Side-chain replacements in a nanobody against a Knr4/Smi1-like protein

The binder covers a stretch of strands and loops, together with an adjoining helical surface, on a Knr4/Smi1-like domain-containing protein from Alphaproteobacteria. This patch mixes acidic and small polar residues with glycines and aromatic rings. All structures and outcomes here are computed from a model and have not been measured.

Target sequence: MLEGRDWYAVSGATAEALTQLRMVAPESLPARYLNLLAFSDGGEGPLAVQPYNLCLDSAMTVAETINSENNGQADLQGFLIFGSNGGGEYLAFDTREEAPWPVVVIDMVAGGNSASVIAPDFDAFYDRIGFEAEVA

Starting nanobody, 119 residues: QVQLVESGGGLVQAGGTLKLSCAASGSISEFISMAWYRQAPGKQRELVASILRFGFTNYADSVKGRFTISKDNAENTLYLRMNSLKPEDTAVYYCKALGYGLGRYYHYWGQGTQVTVSS

Numbering runs sequentially along each chain and follows no antibody scheme. Replacements are always in the binder, and each trial is compared with the baseline, meaning the best design up to that point.

The first trial puts aspartate in place of Leu52, a CDR2 residue that rests against the target's Glu44, Asn53 and Cys55. The variant is predicted to perform far worse than the baseline. The model finds no reliable way to dock it. Aspartate removes a nonpolar surface and brings a negative charge near Glu44, and both changes probably count against it.

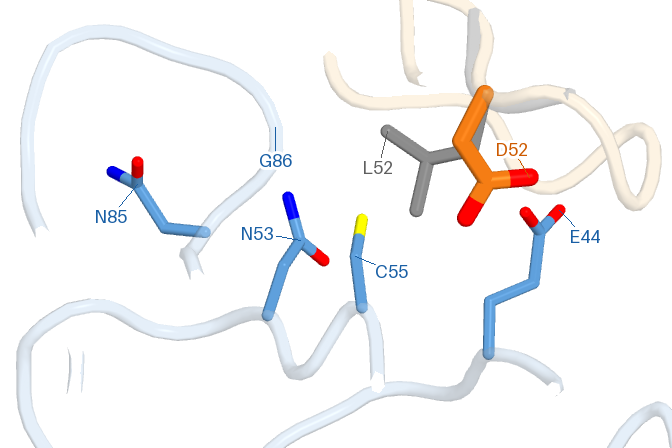
Aspartate in place of Leu52, laid onto the baseline's pose near target Glu44, Asn53 and Cys55, with the old side chain gray, the new one orange and the target's residues blue. Only one of the repeated predictions is pictured each time, with dashes for its possible hydrogen bonds; the description keeps to bonds found in a majority of the models.

The next trial has phenylalanine in place of Gly103 in CDR3, where the glycine only grazes the target's Glu64, Ser68 and Asn71. The computed result is a regression. The ring meets Glu64 and its backbone hydrogen-bonds to Asn71, but binder Tyr100 loses its bond to the backbone of target Thr61. A bulky residue here may push the loop out of position.

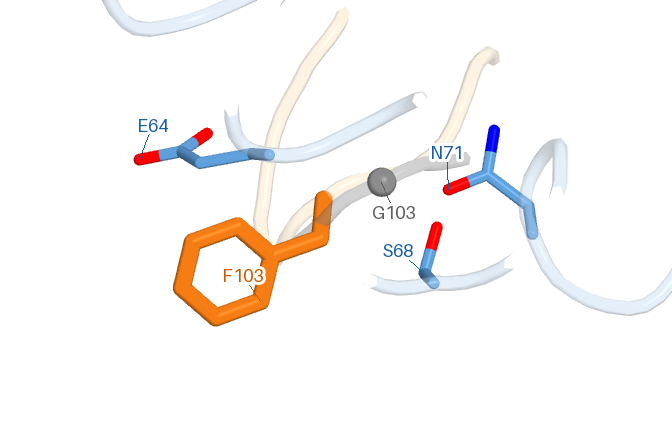
Phenylalanine in place of Gly103, with target Glu64, Ser68 and Asn71.

Threonine goes in place of Tyr105, a CDR3 residue that hydrogen-bonds to the target's Asp57 and lies against its Tyr90 and Met108. After this replacement, predicted affinity is far lower. No dependable binding arrangement emerges. Threonine keeps a hydroxyl but is much shorter, so the likely loss is the ring that fills this space.

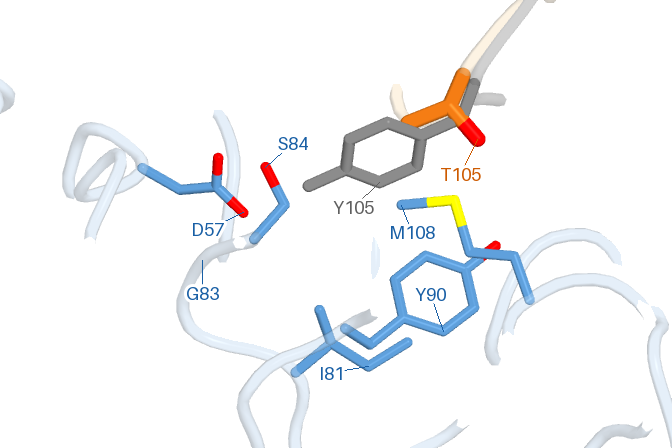
Threonine in place of Tyr105, laid onto the baseline's pose near target Asp57, Tyr90 and Met108.

Also in CDR3, isoleucine is tried in place of Leu98, which touches the target's Gly86 and Met108. The model says this greatly weakens the interface. It cannot place the binder with confidence. The two side chains are equal in size and similarly nonpolar, so isoleucine's branch next to the backbone may be what fits poorly.

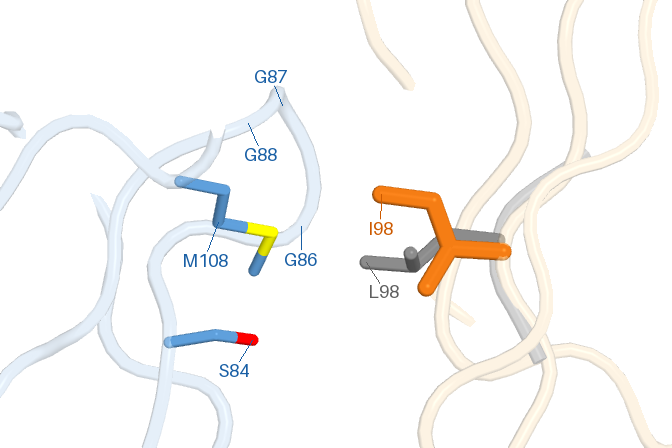
Isoleucine in place of Leu98, with target Ser84, Gly86 and Met108.

A paired trial in CDR2 puts lysine in place of Arg53 and tryptophan in place of Asn58. The arginine bonds to target Glu44 through its backbone, and the asparagine hydrogen-bonds to target Asn53. This variant is predicted to perform better, and it becomes the baseline. Lys53 keeps the backbone bond, while Trp58 exchanges the polar contact for packing against the target's Tyr52. Aromatic contact is a plausible source of the gain, though neither replacement is tested alone.

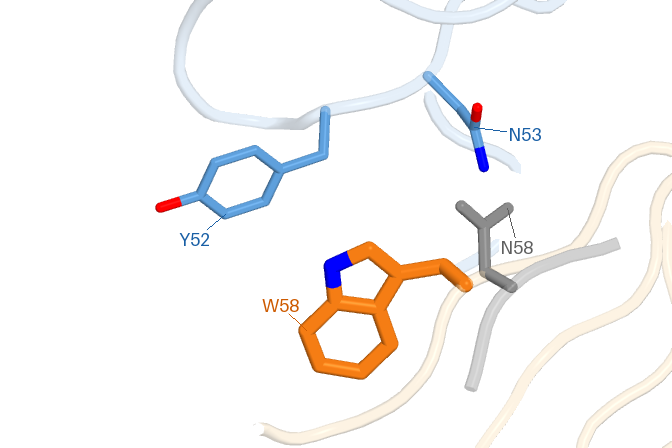
Tryptophan in place of Asn58, with target Tyr52 and Asn53.

Tyrosine in place of Leu52 comes together with tryptophan in place of Phe54. The leucine sits on the target's Glu44, Asn53 and Cys55, and the phenylalanine covers Tyr8, Val10 and Glu44 while its backbone bonds to Glu44. The prediction is a large step backward. The docking becomes uncertain, perhaps because the enlarged side chains crowd CDR2 away from the target. This trial cannot say which matters more.

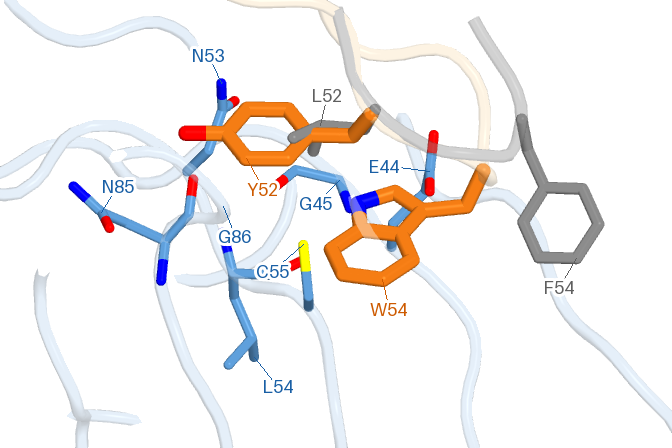
Tyrosine in place of Leu52 and tryptophan in place of Phe54, laid onto the baseline's pose near target Glu44, Asn53 and Cys55.

Tryptophan in place of Phe54, at the target's Tyr8, Val10 and Glu44, is next combined with alanine in place of Tyr100. That CDR3 tyrosine leans on the helical Thr61 and hydrogen-bonds to its backbone and to Thr65. Expected affinity is lower after the pair. Trp54 keeps the phenylalanine's contacts, but Ala100 has no steady hold on the target, and binder Gly103 loses a backbone bond to Ser68. The loosened grip on the helix is the likelier cause. Since Trp54 can dock here, suspicion in the previous trial shifts toward the binder's Tyr52.

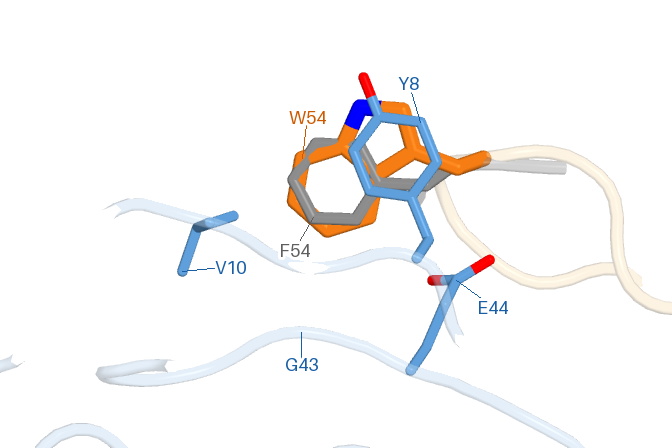
Tryptophan in place of Phe54, with target Tyr8, Val10 and Glu44.

Valine is then put in place of both Leu52, which contacts the target's Glu44, Asn53 and Cys55, and Trp58, which contacts the target's Tyr52. In the model, this weakens the interface severely. No convincing complex forms. The shorter side chains probably fall short of their partners, although the blame cannot be divided.

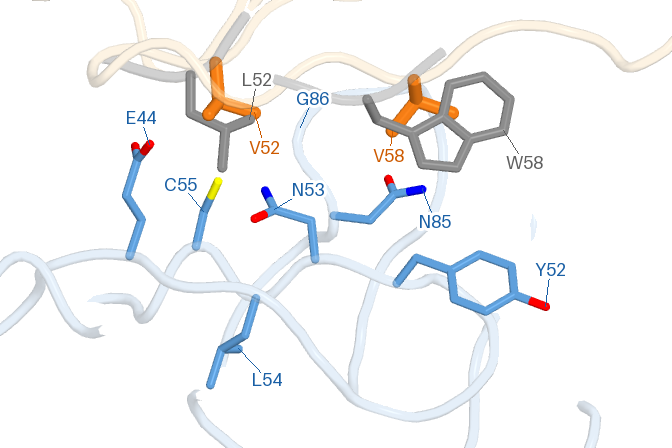
Valine in place of Leu52 and Trp58, with target Glu44, Tyr52, Asn53 and Cys55.

Serine in place of Gly55 alters a CDR2 residue whose backbone hydrogen-bonds to target Glu44. The variant is predicted to perform on par with the baseline and is not carried forward. Serine makes the same bond, which suggests there is room for a small side chain but little for it to add.

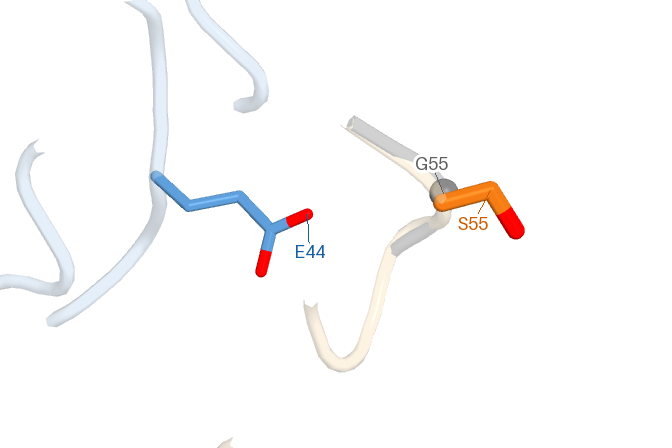
Serine in place of Gly55, with target Glu44.

Phenylalanine goes in place of Arg104, a CDR3 residue lying against the target's Asn71. The computed result is an improvement, and Phe104 joins the baseline. The ring spans Ser68 and Asn71, and neighboring Tyr105 in the binder gains a backbone bond to Asn71. A flat, less flexible side chain may settle the loop against these uncharged residues better than arginine does.

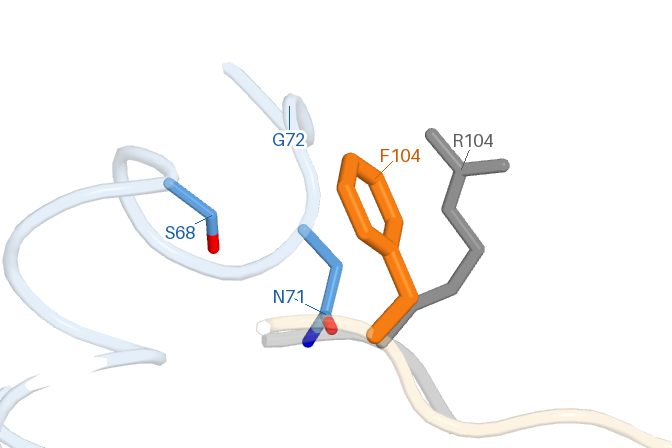
Phenylalanine in place of Arg104, with target Ser68, Asn71 and Gly72.

The following trial has histidine in place of Ile32, the CDR1 residue on target Cys55, and alanine in place of Phe54, the ring on Tyr8, Val10 and Glu44. With both replacements, predicted affinity is much lower. The model settles on no trustworthy placement. One nonpolar contact turns more polar and another is cut away, and either could be responsible.

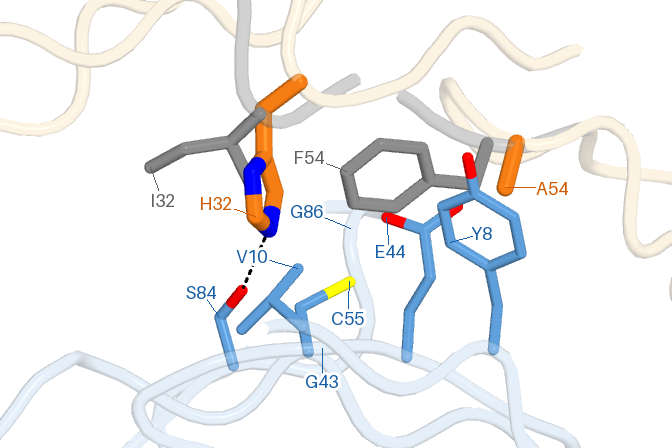
Histidine in place of Ile32 and alanine in place of Phe54, with target Tyr8, Val10, Glu44 and Cys55.

Lysine in place of Thr57 is paired with phenylalanine in place of Tyr100. The CDR2 threonine hardly reaches target Asn53, while the tyrosine rests on Thr61 and now hydrogen-bonds to Glu64, Thr65 and the Thr61 backbone. The model says the interface is much weaker. Lys57 stays marginal, and Phe100 gives up the hydrogen bonds but lies against Thr61 and Glu64, while binder Gly103 gains a backbone bond to Glu64. The missing hydroxyl is one candidate, but the contacts do not establish the cause.

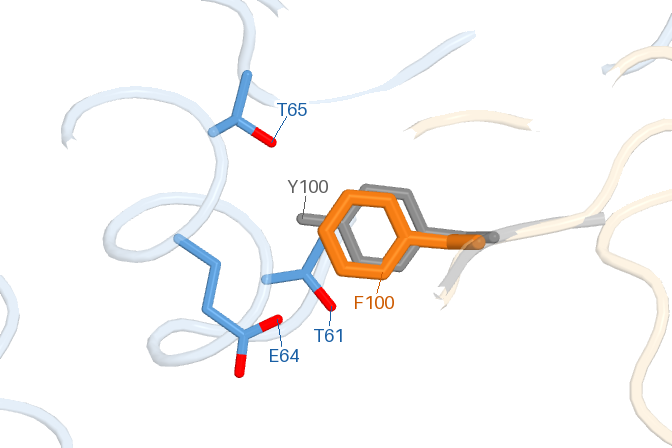
Phenylalanine in place of Tyr100, with target Thr61, Glu64 and Thr65.

Another trial puts phenylalanine in place of both Leu98 and Tyr100. In this baseline the leucine only brushes the target's Ser84, Gly86 and Met108, and the tyrosine has its polar hold on Thr61, Glu64 and Thr65. The variant is predicted to perform far better, and both replacements are kept. Phe98 presses on Ser84 and Met108, and Phe100 on Thr61 and Glu64. Binder Gly103 trades its backbone bond to Ser68 for bonds to Glu64 and Asn71, and Tyr105 adds packing on Asp57.

The ring at position 98 plausibly fills space that leucine leaves open. Because Phe100 appears in both a large loss and a large gain, its partner evidently matters: Lys57 may be harmful, Phe98 may be helpful, or the two rings may work together.

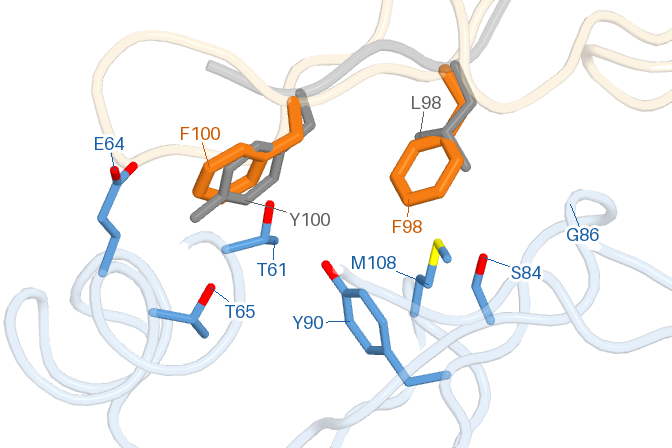
Phenylalanine in place of Leu98 and Tyr100, with target Thr61, Glu64, Ser84 and Met108.

Phenylalanine is next tried in place of Tyr105, which hydrogen-bonds to target Asp57, lies against Asp57, Ile81 and Tyr90, and bonds through its backbone to Asn71. The prediction is essentially no change, so tyrosine stays. Phe105 touches Thr61 and Tyr90 and retains the backbone bond, while binder Phe98 loses contact with Ser84 and Gly103 loses its bond to Glu64. Set beside the threonine trial, this suggests that the ring matters more than the hydroxyl.

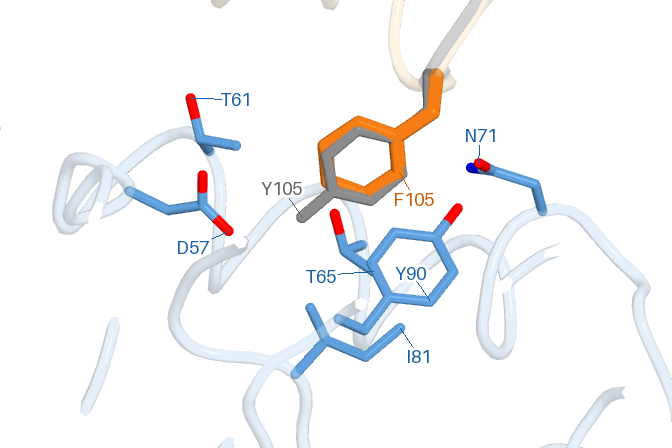
Phenylalanine in place of Tyr105, with target Asp57, Thr61, Asn71 and Tyr90.

Proline in place of Ser33 comes with leucine in place of Phe56. The CDR1 serine touches target Gly86 and hydrogen-bonds to its backbone, and the CDR2 phenylalanine covers Asp6, Glu44, Gly45 and Pro46 with a backbone bond to Glu44. Modelled affinity is far lower afterward. Pro33 still touches Gly86 but loses the bond, and Leu56 leaves Asp6 and picks up target Asn53. Elsewhere, new contacts form at the target's Gly86, Gly87 and Tyr90, but binder Leu47 leaves Gly87 and Gly103 loses its bonds to Glu64 and Asn71. Either replacement may be shifting the whole binder.

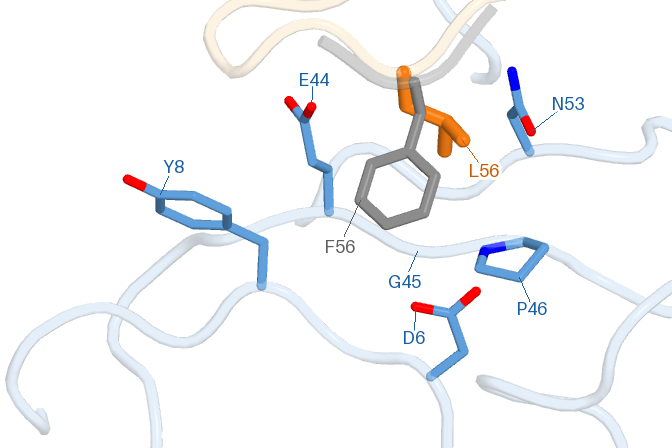
Leucine in place of Phe56, with target Asp6, Glu44, Pro46 and Asn53.

Tyrosine goes in place of Phe54 and tryptophan in place of Phe56. The former ring lies on the target's Tyr8, Val10 and Glu44, and the latter on Asp6 and the stretch from Glu44 to Pro46. According to the model, the pair weakens the interface. All those contacts and the backbone bonds to Glu44 survive, and Trp56 even reaches target Glu132, so the contacts leave the decline unexplained.

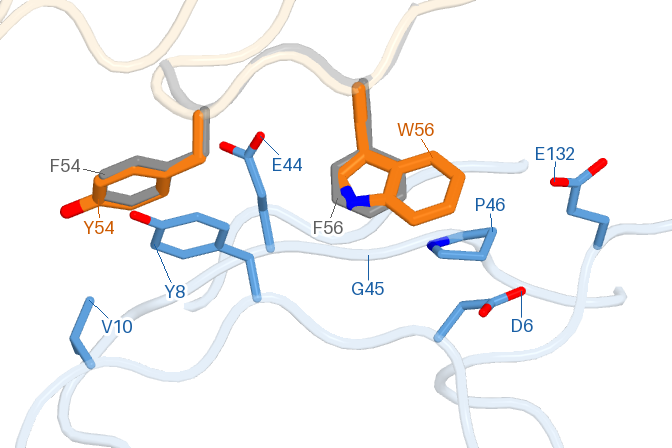
Tyrosine in place of Phe54 and tryptophan in place of Phe56, with target Tyr8, Glu44, Pro46 and Glu132.

Isoleucine is put in place of Leu52, at its site on the target's Glu44, Asn53 and Cys55. The variant is predicted to perform worse than the baseline. It touches the same residues, and binder Gly103 regains a backbone bond to Ser68, so no missing contact accounts for the result. Together with the aspartate, tyrosine and valine variants, it suggests a site sensitive to leucine's exact shape.

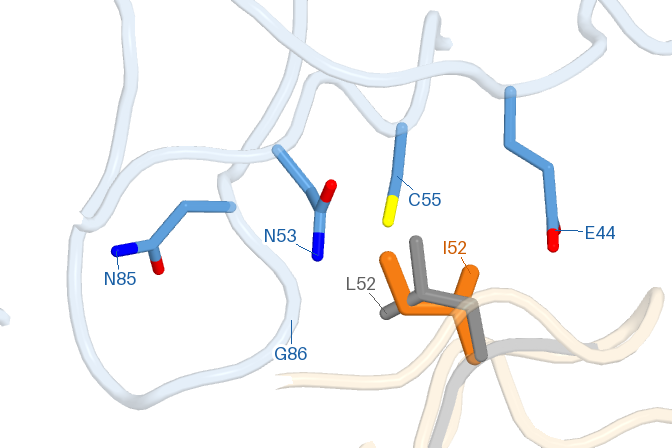
Isoleucine in place of Leu52, with target Glu44, Asn53 and Cys55.

Leucine in place of Phe54 changes the residue covering the target's Tyr8, Val10 and Glu44. The computed result is a large regression. Leu54 keeps Tyr8 and Glu44, including the backbone bond, but misses Val10. Binder Phe56 slips off Asp6, target Asn53 now meets Phe56 and Trp58 instead of Leu52, and framework Tyr37 gains a bond to the backbone of target Gly87. The ring's reach probably helps keep CDR2 seated.

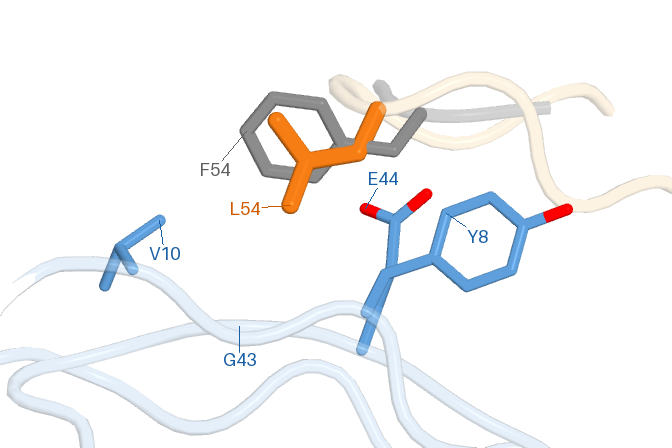
Leucine in place of Phe54, with target Tyr8, Val10 and Glu44.

The best design overall carries Lys53, Trp58, Phe98, Phe100 and Phe104. It is predicted to bind far better than the starting nanobody, and its interface is modelled with confidence.

Final sequence: QVQLVESGGGLVQAGGTLKLSCAASGSISEFISMAWYRQAPGKQRELVASILKFGFTWYADSVKGRFTISKDNAENTLYLRMNSLKPEDTAVYYCKAFGFGLGFYYHYWGQGTQVTVSS

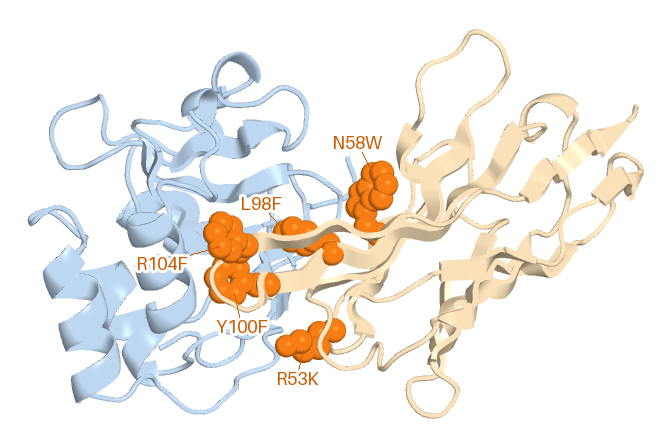
The whole final complex, with the target pale blue, the binder pale orange and the side chains that differ from the start as orange spheres.

Against this target, the predictions favor a CDR2 whose backbone, from position 53 to 56, hydrogen-bonds to target Glu44. Around that anchor they favor leucine at 52 against the target's Asn53 and Cys55, phenylalanine at 54 over Tyr8 and Val10, and phenylalanine at 56 along Pro46. Tryptophan at 58 meets the target's Tyr52, though its benefit is seen only alongside Lys53. Position 55 accepts glycine or serine. In CDR1, Ile32 on target Cys55 and Ser33 on Gly86 are worth keeping, although each is changed only as part of a pair.

In CDR3 the predictions favor aromatic rings: phenylalanines at 98 and 100 together, facing the target's Met108 and the helix at Thr61, phenylalanine at 104 against Asn71, and tyrosine or phenylalanine at 105 against Tyr90. Glycine suits position 103 between them. The predictions disfavor charge or a change of shape at 52, isoleucine at 98, bulk at 103, small side chains in place of the rings at 54, 100 and 105, and enlarging the rings at 54 and 56 together.